The target was an antibiotic biosynthesis monooxygenase from Propionibacteriales, and the binder was a 125-residue nanobody.

Target sequence: MEGHGIVLFVSFTARPGRAQDLQEELLALSEASLREPGCHAYLVHADLEDESRVWLYEHWASEEALHEHDQTAHVAAFVAKLPKLTEAGFDRWETALVRPD

Starting nanobody: QVQLQESGGGLVQAGGSLRLSCAASGRTSSLGAVGWFRQAPGKEREFVATILQIADGTYYTDSVKGRFTISRDNAKNTVYLQMNSLKPDDTAVYYCAAAPRYSSSLTTPEKVAYWGQGTQVTVSS

A model of the two together, with the target as the first chain:
């Protein structure tokens, strides 16, 4: 295990009544994304306190892998649906694992 | 390290159109989204529209949907706001705003990393 790569934490806020639809679209996106060679993880999480909030955890092998992911047809298809599913875009944080010594 | 410069504001009669431009310079590859806020006298800045770096996703506040269109010309590093069917309630200072890399949440002023100086739009009845 190299310990390299980029982890993304992403937060979406679904429009009223659209949280399940957003989760389903994110799960479809996850299925497609996990077939990409550089994808180590692509996990959809429901917030336990805010029904409208959906979290996405992504782990990519490199910046290049993430860039290639952003250029895929399945990402473009998902982004085209976002305005009907969310009131705004999303927040995401690019991080790297801090390892114990 | 990003500068935003708005243009295209002015005085227009109700029902008319204006096109605002936001030219970005500096480290523009570090932007996740660019968009527009507006502030009427005595009110807080409110979100108007945004365009995402990823796949040119667009969002609009409900009061402008169908009347305003946001678009981007990557060759010029410029984002446009086409404003049609303008109403007196659209009178405000319009600010270009940008989110940092990998962020596309431009719906509240607190999330904005870079602001332009603003351009006045006045819609007369």
């Amino acid at each position: 295990m190299e310990g390299h790569g980029i982890v993304l934490f992403v937060s979406f806020t679904a429009r009223p009544g659209r949280a399940q639809d957003l989760q389903e679209e994110l799960l479809a996106l996850s299925e497609a994304s996990l077939r990409e060679p550089g994808c180590h993880a692509y996990l959809v999480h429901a917030d336990l306190e805010d029904e409208s909030r959906v979290w996405l955890y992504e782990h990519w092998a490199s910046e290049e892998a993430l860039h290639e992911h952003d250029q895929t047809a399945h990402v473009a298809a998902f982004v085209a649906k976002l305005p009907k599913l969310t009131e705004a875009g999303f927040d995401r944080w690019e991080t790297a694992l801090v390892r114990p010594d | 390290q990003v500068q935003l410069q708005e243009s295209g504001g002015g005085l227009v009669q109700a029902g008319g159109s204006l096109r605002l431009s936001c030219a970005a310079s500096g480290r523009t590859s570090s932007l996740g989204a660019v968009g527009w806020f507006r502030q009427a006298p005595g009110k807080e800045r409110e979100f108007v529209a945004t365009i995402l770096q990823i796949a040119d996703g667009t969002y609009y506040t409900d009061s402008v949907k169908g009347r305003f269109t946001i678009s981007r010309d990557n060759a010029k590093n410029t984002v446009y706001l086409q404003m049609n069917s303008l109403k007196p309630d659209d009178t405000a200072v319009y600010y270009c705003a940008a989110a940092p890399r990998y962020s596309s949440s431009l719906t509240t002023p607190e999330k904005v990393a870079y602001w332009g100086q603003g351009t006045q739009v006045t819609v007369s009845s």

The site comprised helical target residues from Asp70 to Pro83, a loop from Thr86 to Phe90, and a strand from Asp91 to Glu94. The nanobody met it with CDR2 and CDR3. Numbering is sequential along each chain and follows no antibody scheme.

All structures and effects on binding were computed, and none was measured. Each variant carried one mutation in the binder and was compared with the template, the best design up to that point.

## Variant 1: position 101

Arginine 101, in CDR3, was mutated to tyrosine. The arginine had only grazed target Glu94. The result was a predicted loss in binding. Tyr101 hydrogen-bonded to target Asp70, but binder Tyr59 lost its contact with target Glu87 and its bond to the Ala88 backbone. A positive charge may suit this acidic neighbourhood better.

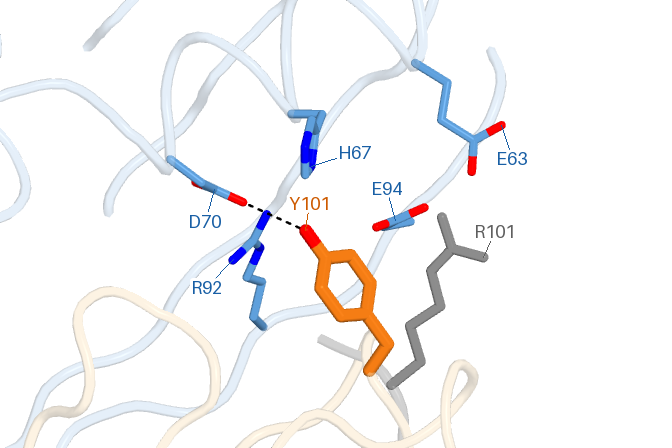
Arginine 101 to tyrosine, with the old side chain in gray, the new one in orange, and target residues including Asp70, Arg92 and Glu94 in blue. In every panel, a dashed line is a polar contact in that particular model; the description keeps to bonds found in a majority of the models.

## Variant 2: position 59

Tyrosine 59, in CDR2, was changed to tryptophan. The tyrosine had rested against target Leu82, Pro83, Glu87, Ala88 and Gly89, with hydrogen bonds to Thr86 and the Ala88 backbone. Predicted binding was about the same, and the tyrosine was kept. Trp59 gave up the hydrogen bonds but preserved most of the packing, suggesting that a broad aromatic surface mattered most here.

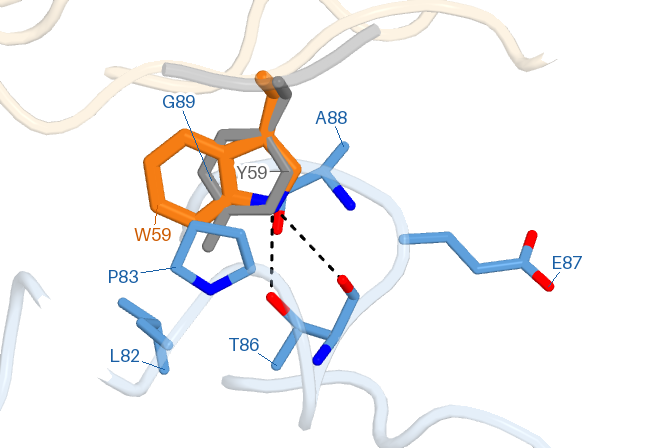
Tyrosine 59 to tryptophan, with target Leu82, Pro83 and Thr86 to Gly89.

## Variant 3: position 59

The next mutation was tyrosine 59 to isoleucine, again replacing the ring that lay across the target's helix and loop. This variant was predicted to bind more weakly. Ile59 merely brushed target Glu87 and Gly89. Other contacts appeared, but binder Ser104 lost its main-chain bond to target Phe90. Hydrophobicity without the ring's reach was apparently insufficient.

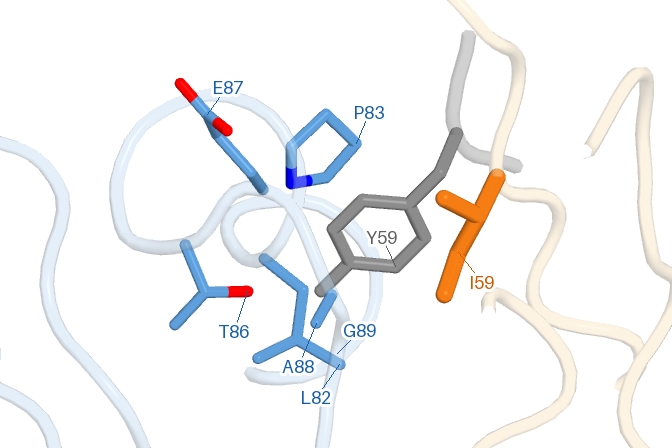
Tyrosine 59 to isoleucine, beside target Leu82, Pro83, Glu87 and Gly89.

## Variant 4: position 104

Serine 104, in CDR3, became threonine. The serine had packed against target Phe90 and hydrogen-bonded to its backbone through both main chain and side chain. No appreciable change in binding was predicted, so the template stood. Thr104 reproduced these contacts, probably because it retained a hydroxyl and there was room for its methyl group.

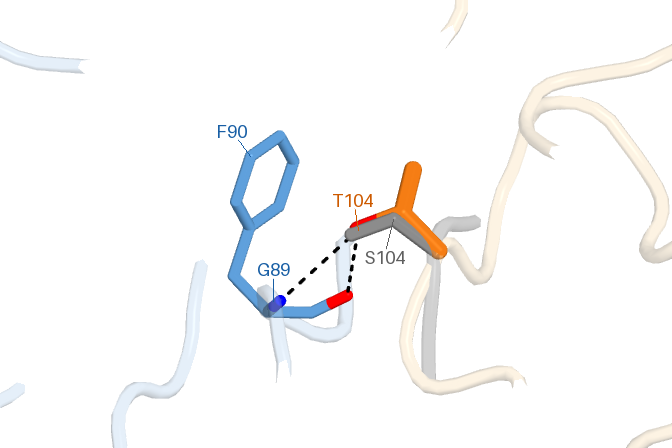
Serine 104 to threonine, with target Gly89 and Phe90.

## Variant 5: position 59

Mutating tyrosine 59 to histidine placed a smaller, more polar ring where the tyrosine had spanned target Leu82 to Gly89. A weaker binder was expected. His59 packed only against target Pro83 and made neither of the tyrosine's hydrogen bonds. Taken together, the substitutions here suggested that the ring had to be large enough to bridge helix and loop.

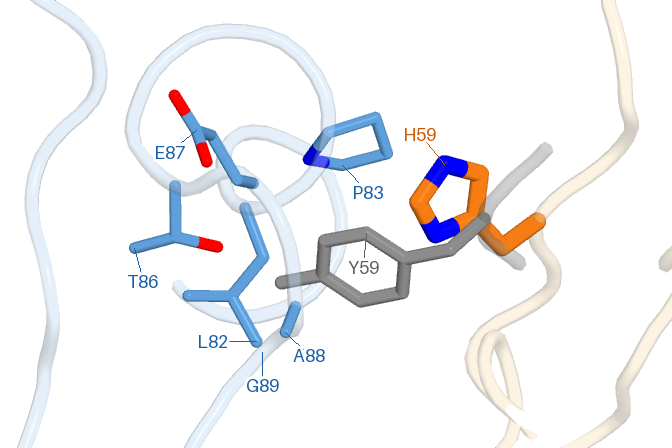
Tyrosine 59 to histidine, near target Leu82, Pro83, Thr86 and Ala88.

## Variant 6: position 58

Threonine 58, a CDR2 residue in marginal contact with target Pro83, was changed to proline. A large loss was predicted, and the binder could not be placed reliably on the target. Proline restricts the backbone and lacks an amide hydrogen, so it may have distorted the segment that presents binder Tyr59.

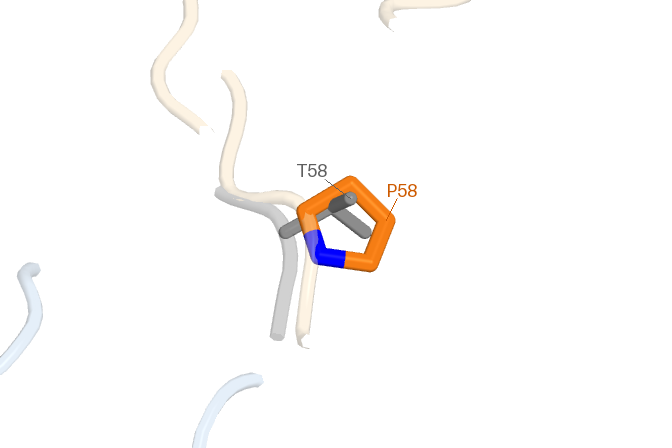
Threonine 58 to proline, overlaid on the template's pose, with no target residue near enough to be drawn.

## Variant 7: position 52

Leucine 52, in CDR2, was shortened to valine. The leucine had made only light contact with target Phe90. The mutation was predicted to diminish binding greatly, and no dependable binding mode emerged. So faint a contact did not explain the effect, although the leucine may have supported the binder's own loops.

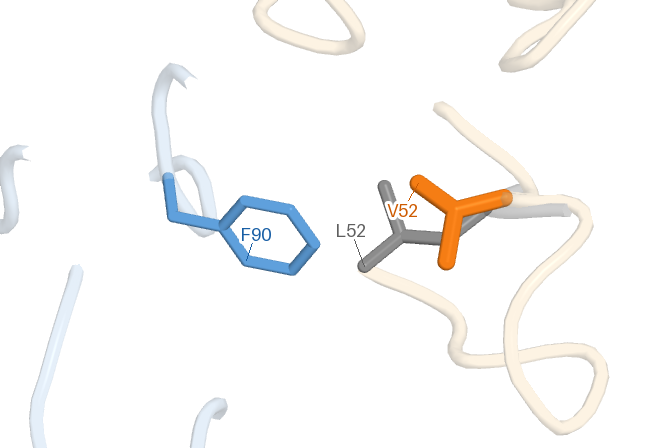
Leucine 52 to valine, next to target Phe90.

## Variant 8: position 102

Tyrosine 102, in CDR3, was mutated to tryptophan. The tyrosine had skimmed target Arg92 and Glu94. This variant was predicted to bind more tightly and became the template. Trp102 packed against target Trp93 and formed a main-chain hydrogen bond with Arg92. The larger ring probably helped seat CDR3 along the target strand.

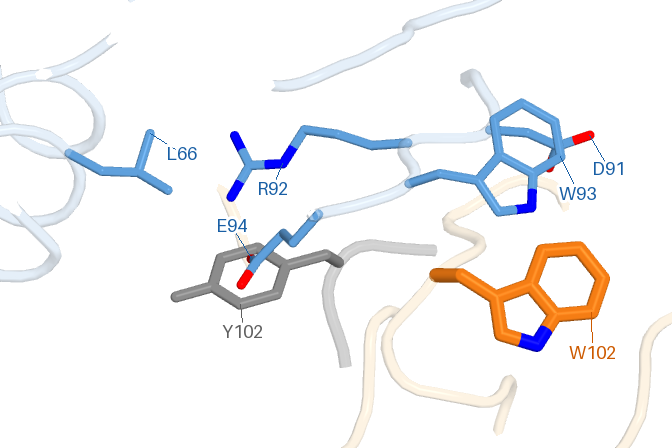
Tyrosine 102 to tryptophan, with target Leu66 and Asp91 to Glu94.

## Variant 9: position 104

On the Trp102 template, serine 104, which hydrogen-bonded to the backbone of target Phe90, was changed to leucine. The variant was expected to be a weaker binder. Leu104 kept the main-chain bond and contacted target Phe90 and Arg92. However, binder Ile54 lost its packing against Phe90, and binder Ser105 lost a bond to target Asp91. The bulky, forked side chain may have displaced its neighbours.

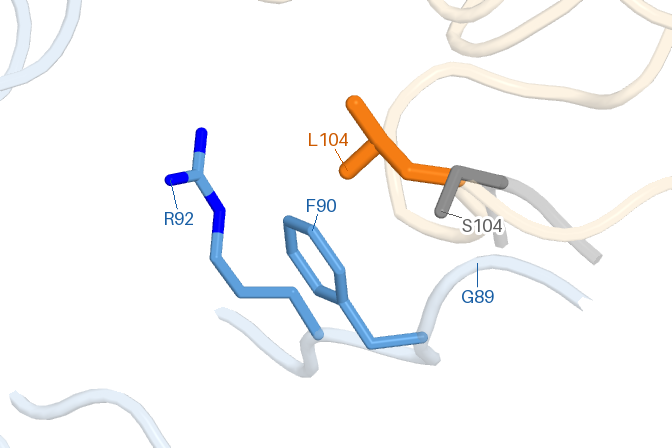
Serine 104 to leucine, among target Gly89, Phe90 and Arg92.

## Variant 10: position 103

Serine 103, in CDR3, was replaced with lysine. The serine had hydrogen-bonded to target Asp91. The mutation was predicted to diminish binding. Lys103 formed no salt bridge with Asp91 and only grazed target Arg92, while binder Ser104 lost its bonds to target Phe90. The long side chain probably did not fit so close to the strand.

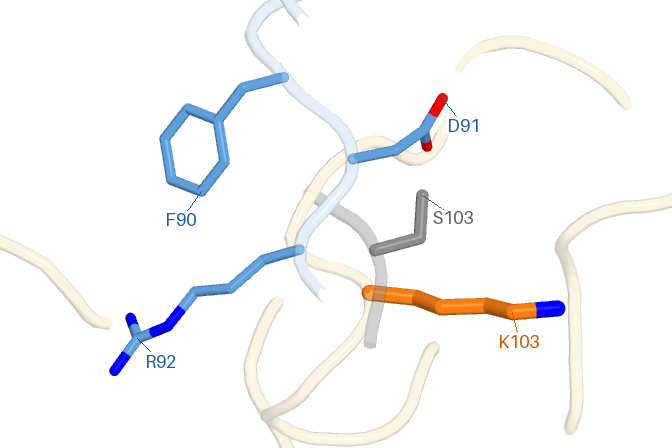
Serine 103 to lysine, with target Phe90, Asp91 and Arg92.

## Variant 11: position 101

Arginine 101, which in this template formed a salt bridge with target Glu94, was mutated to leucine. The variant was predicted to bind far more weakly, and its position on the target was uncertain. Like tyrosine, leucine removed the positive charge, and it offered no polar group in return, which may explain the severity.

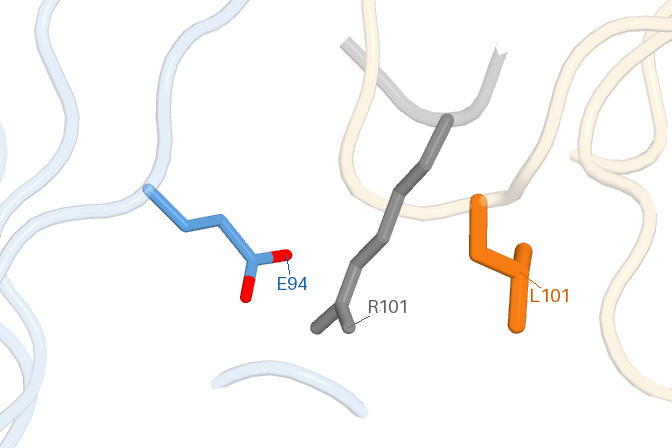
Arginine 101 to leucine, beside target Glu94.

## Variant 12: position 53

Glutamine 53, a CDR2 residue with no persistent target contact, became arginine. This gave a predicted gain, and the mutation was carried forward. Binder Ile54 picked up packing against target Arg92, but Arg53 itself lay near that same positive residue, normally an unfavourable arrangement. The contacts did not clearly explain the gain, though longer-range attraction to target Asp70 and Glu94 was possible.

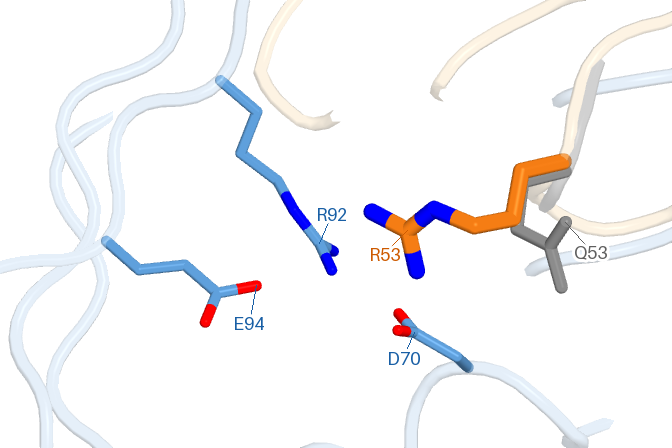
Glutamine 53 to arginine, with target Asp70, Arg92 and Glu94.

## Variant 13: position 103

With Arg53 and Trp102 in place, serine 103, still bonded to target Asp91, was changed to leucine. A much weaker binder was expected. Leu103 pressed against Asp91 but could not hydrogen-bond to it, and binder Ser104 again lost its bonds to target Phe90. Setting a nonpolar group against a carboxylate and disturbing the adjacent backbone pairing were both likely costs.

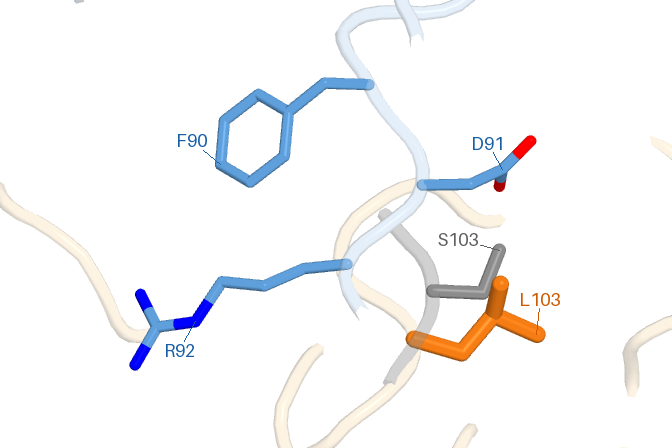
Serine 103 to leucine, against target Phe90, Asp91 and Arg92.

## Variant 14: position 104

Serine 104, hydrogen-bonded to the backbone of target Phe90, was mutated to methionine. The mutation was predicted to boost binding and was added to the template. Met104 gave up the side-chain bond, kept the main-chain one and packed against Phe90. Binder Ser105 gained contact with target Gly89, while binder Ile54 released target Arg92. Flexible, unbranched methionine may have fitted where leucine did not, although the two were tested on different templates.

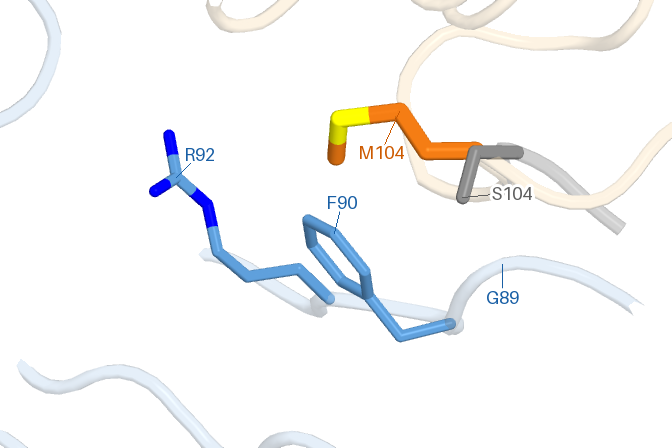
Serine 104 to methionine, with target Gly89, Phe90 and Arg92.

## Variant 15: position 105

Serine 105, in CDR3, lay against target Ala88 and Gly89 before being changed to leucine. The outcome was a large predicted loss. Leu105 contacted target Phe90 instead, while binder Ile54 lost that contact and binder Tyr59 lost its bond to the target Ala88 backbone. The close approach to the target loop seemed to require a small residue.

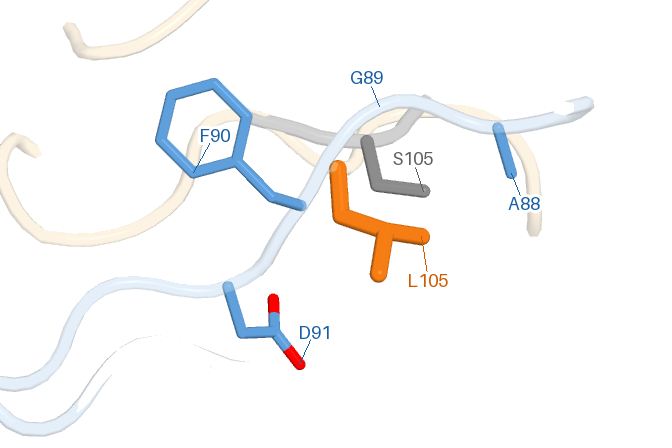
Serine 105 to leucine, alongside target Ala88 to Asp91.

## Variant 16: position 103

Serine 103, the hydrogen-bond partner of target Asp91, was replaced with threonine. Far weaker binding was predicted. Despite its hydroxyl, Thr103 lost the bond and only brushed target Phe90 and Asp91, and binder Trp102 lost its packing against Asp91. As with lysine and leucine, the added bulk may have prevented the geometry that serine allowed.

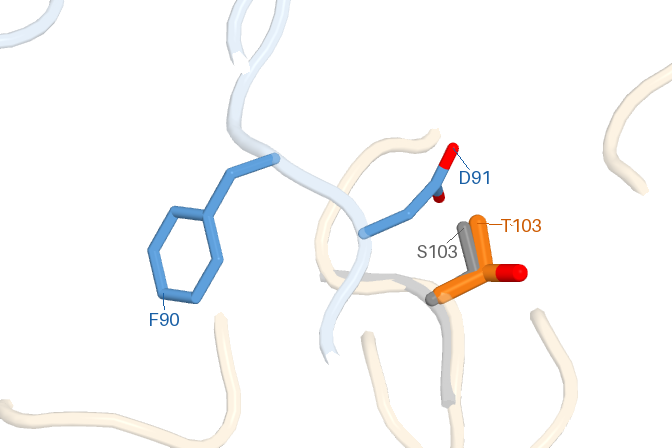
Serine 103 to threonine, with target Phe90 and Asp91.

## Variant 17: position 57

Glycine 57, in CDR2 and just touching target Val79, was mutated to methionine. This variant was expected to be a much weaker binder. Met57 packed against target Val79, Leu82 and Pro83, but binder Tyr59 lost its bonds to the backbones of target Leu82 and Ala88. The new side chain may have crowded Tyr59, or the loop may have needed glycine's flexibility.

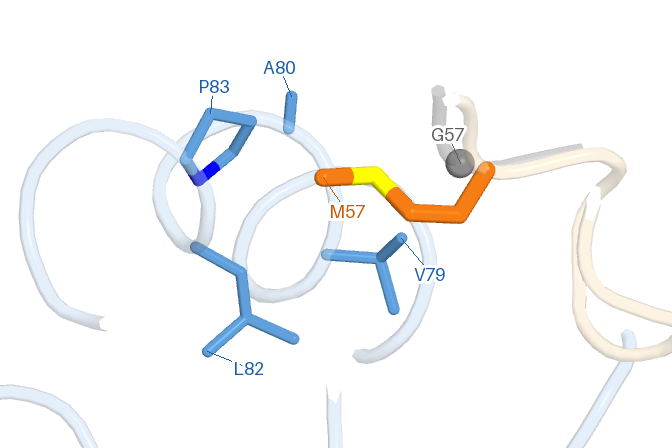
Glycine 57 to methionine, facing target Val79, Ala80, Leu82 and Pro83.

## Variant 18: position 54

Isoleucine 54, in CDR2, was changed to tyrosine. The isoleucine had packed against target Asp70 and Phe90. A large predicted loss followed, with no trustworthy arrangement of the complex. The longer, rigid ring was probably too large for the space between the target's helix and Phe90.

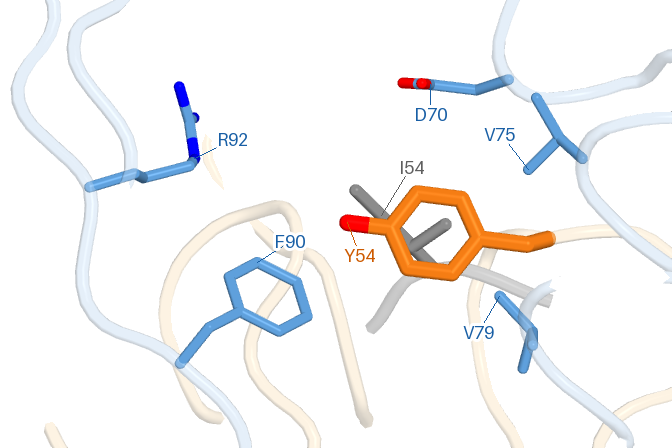
Isoleucine 54 to tyrosine, amid target Asp70, Val75, Val79, Phe90 and Arg92.

## Final design

The best design was variant 14, combining glutamine 53 to arginine, tyrosine 102 to tryptophan and serine 104 to methionine. It was predicted to bind far more tightly than the starting nanobody, and its interface was modelled with confidence.

Final sequence: QVQLQESGGGLVQAGGSLRLSCAASGRTSSLGAVGWFRQAPGKEREFVATILRIADGTYYTDSVKGRFTISRDNAKNTVYLQMNSLKPDDTAVYYCAAAPRWSMSLTTPEKVAYWGQGTQVTVSS

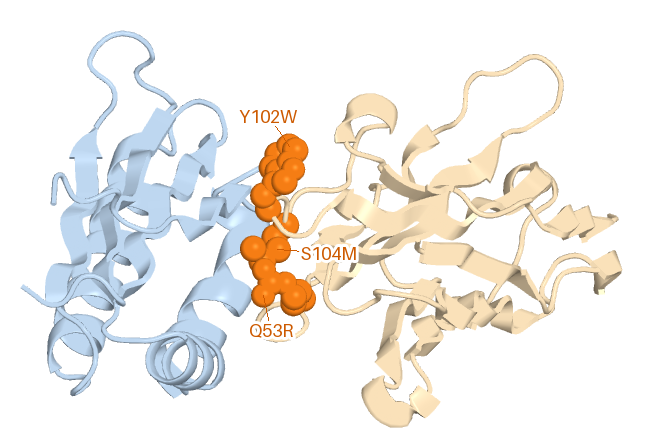
The final complex, with the target in pale blue, the binder in pale orange, and side chains that differ from the start as orange spheres.

Against this target, the predictions favoured a CDR3 running closely along the strand, with main-chain bonds to target Phe90 and Arg92. They preferred tryptophan at binder position 102 against target Trp93, serine at 103 bonded to target Asp91, methionine at 104 on target Phe90, and a small residue at 105 against target Ala88 and Gly89. Binder Arg101 and Lys111 paired with target Glu94 and Asp91, respectively, though Lys111 was never varied.

In CDR2, the predictions favoured a large aromatic residue at 59 spanning the target's helix and loop, isoleucine at 54 against target Phe90, and, for less clear reasons, arginine at 53. They argued against enlarging binder positions 54, 57, 103 and 105, removing the charge at 101, shrinking 52 or 59, and placing proline at 58 or leucine at 104. Added hydrophobic contact tended to bring a predicted gain only when the main-chain pairing and the neighbouring packing on target Phe90 survived.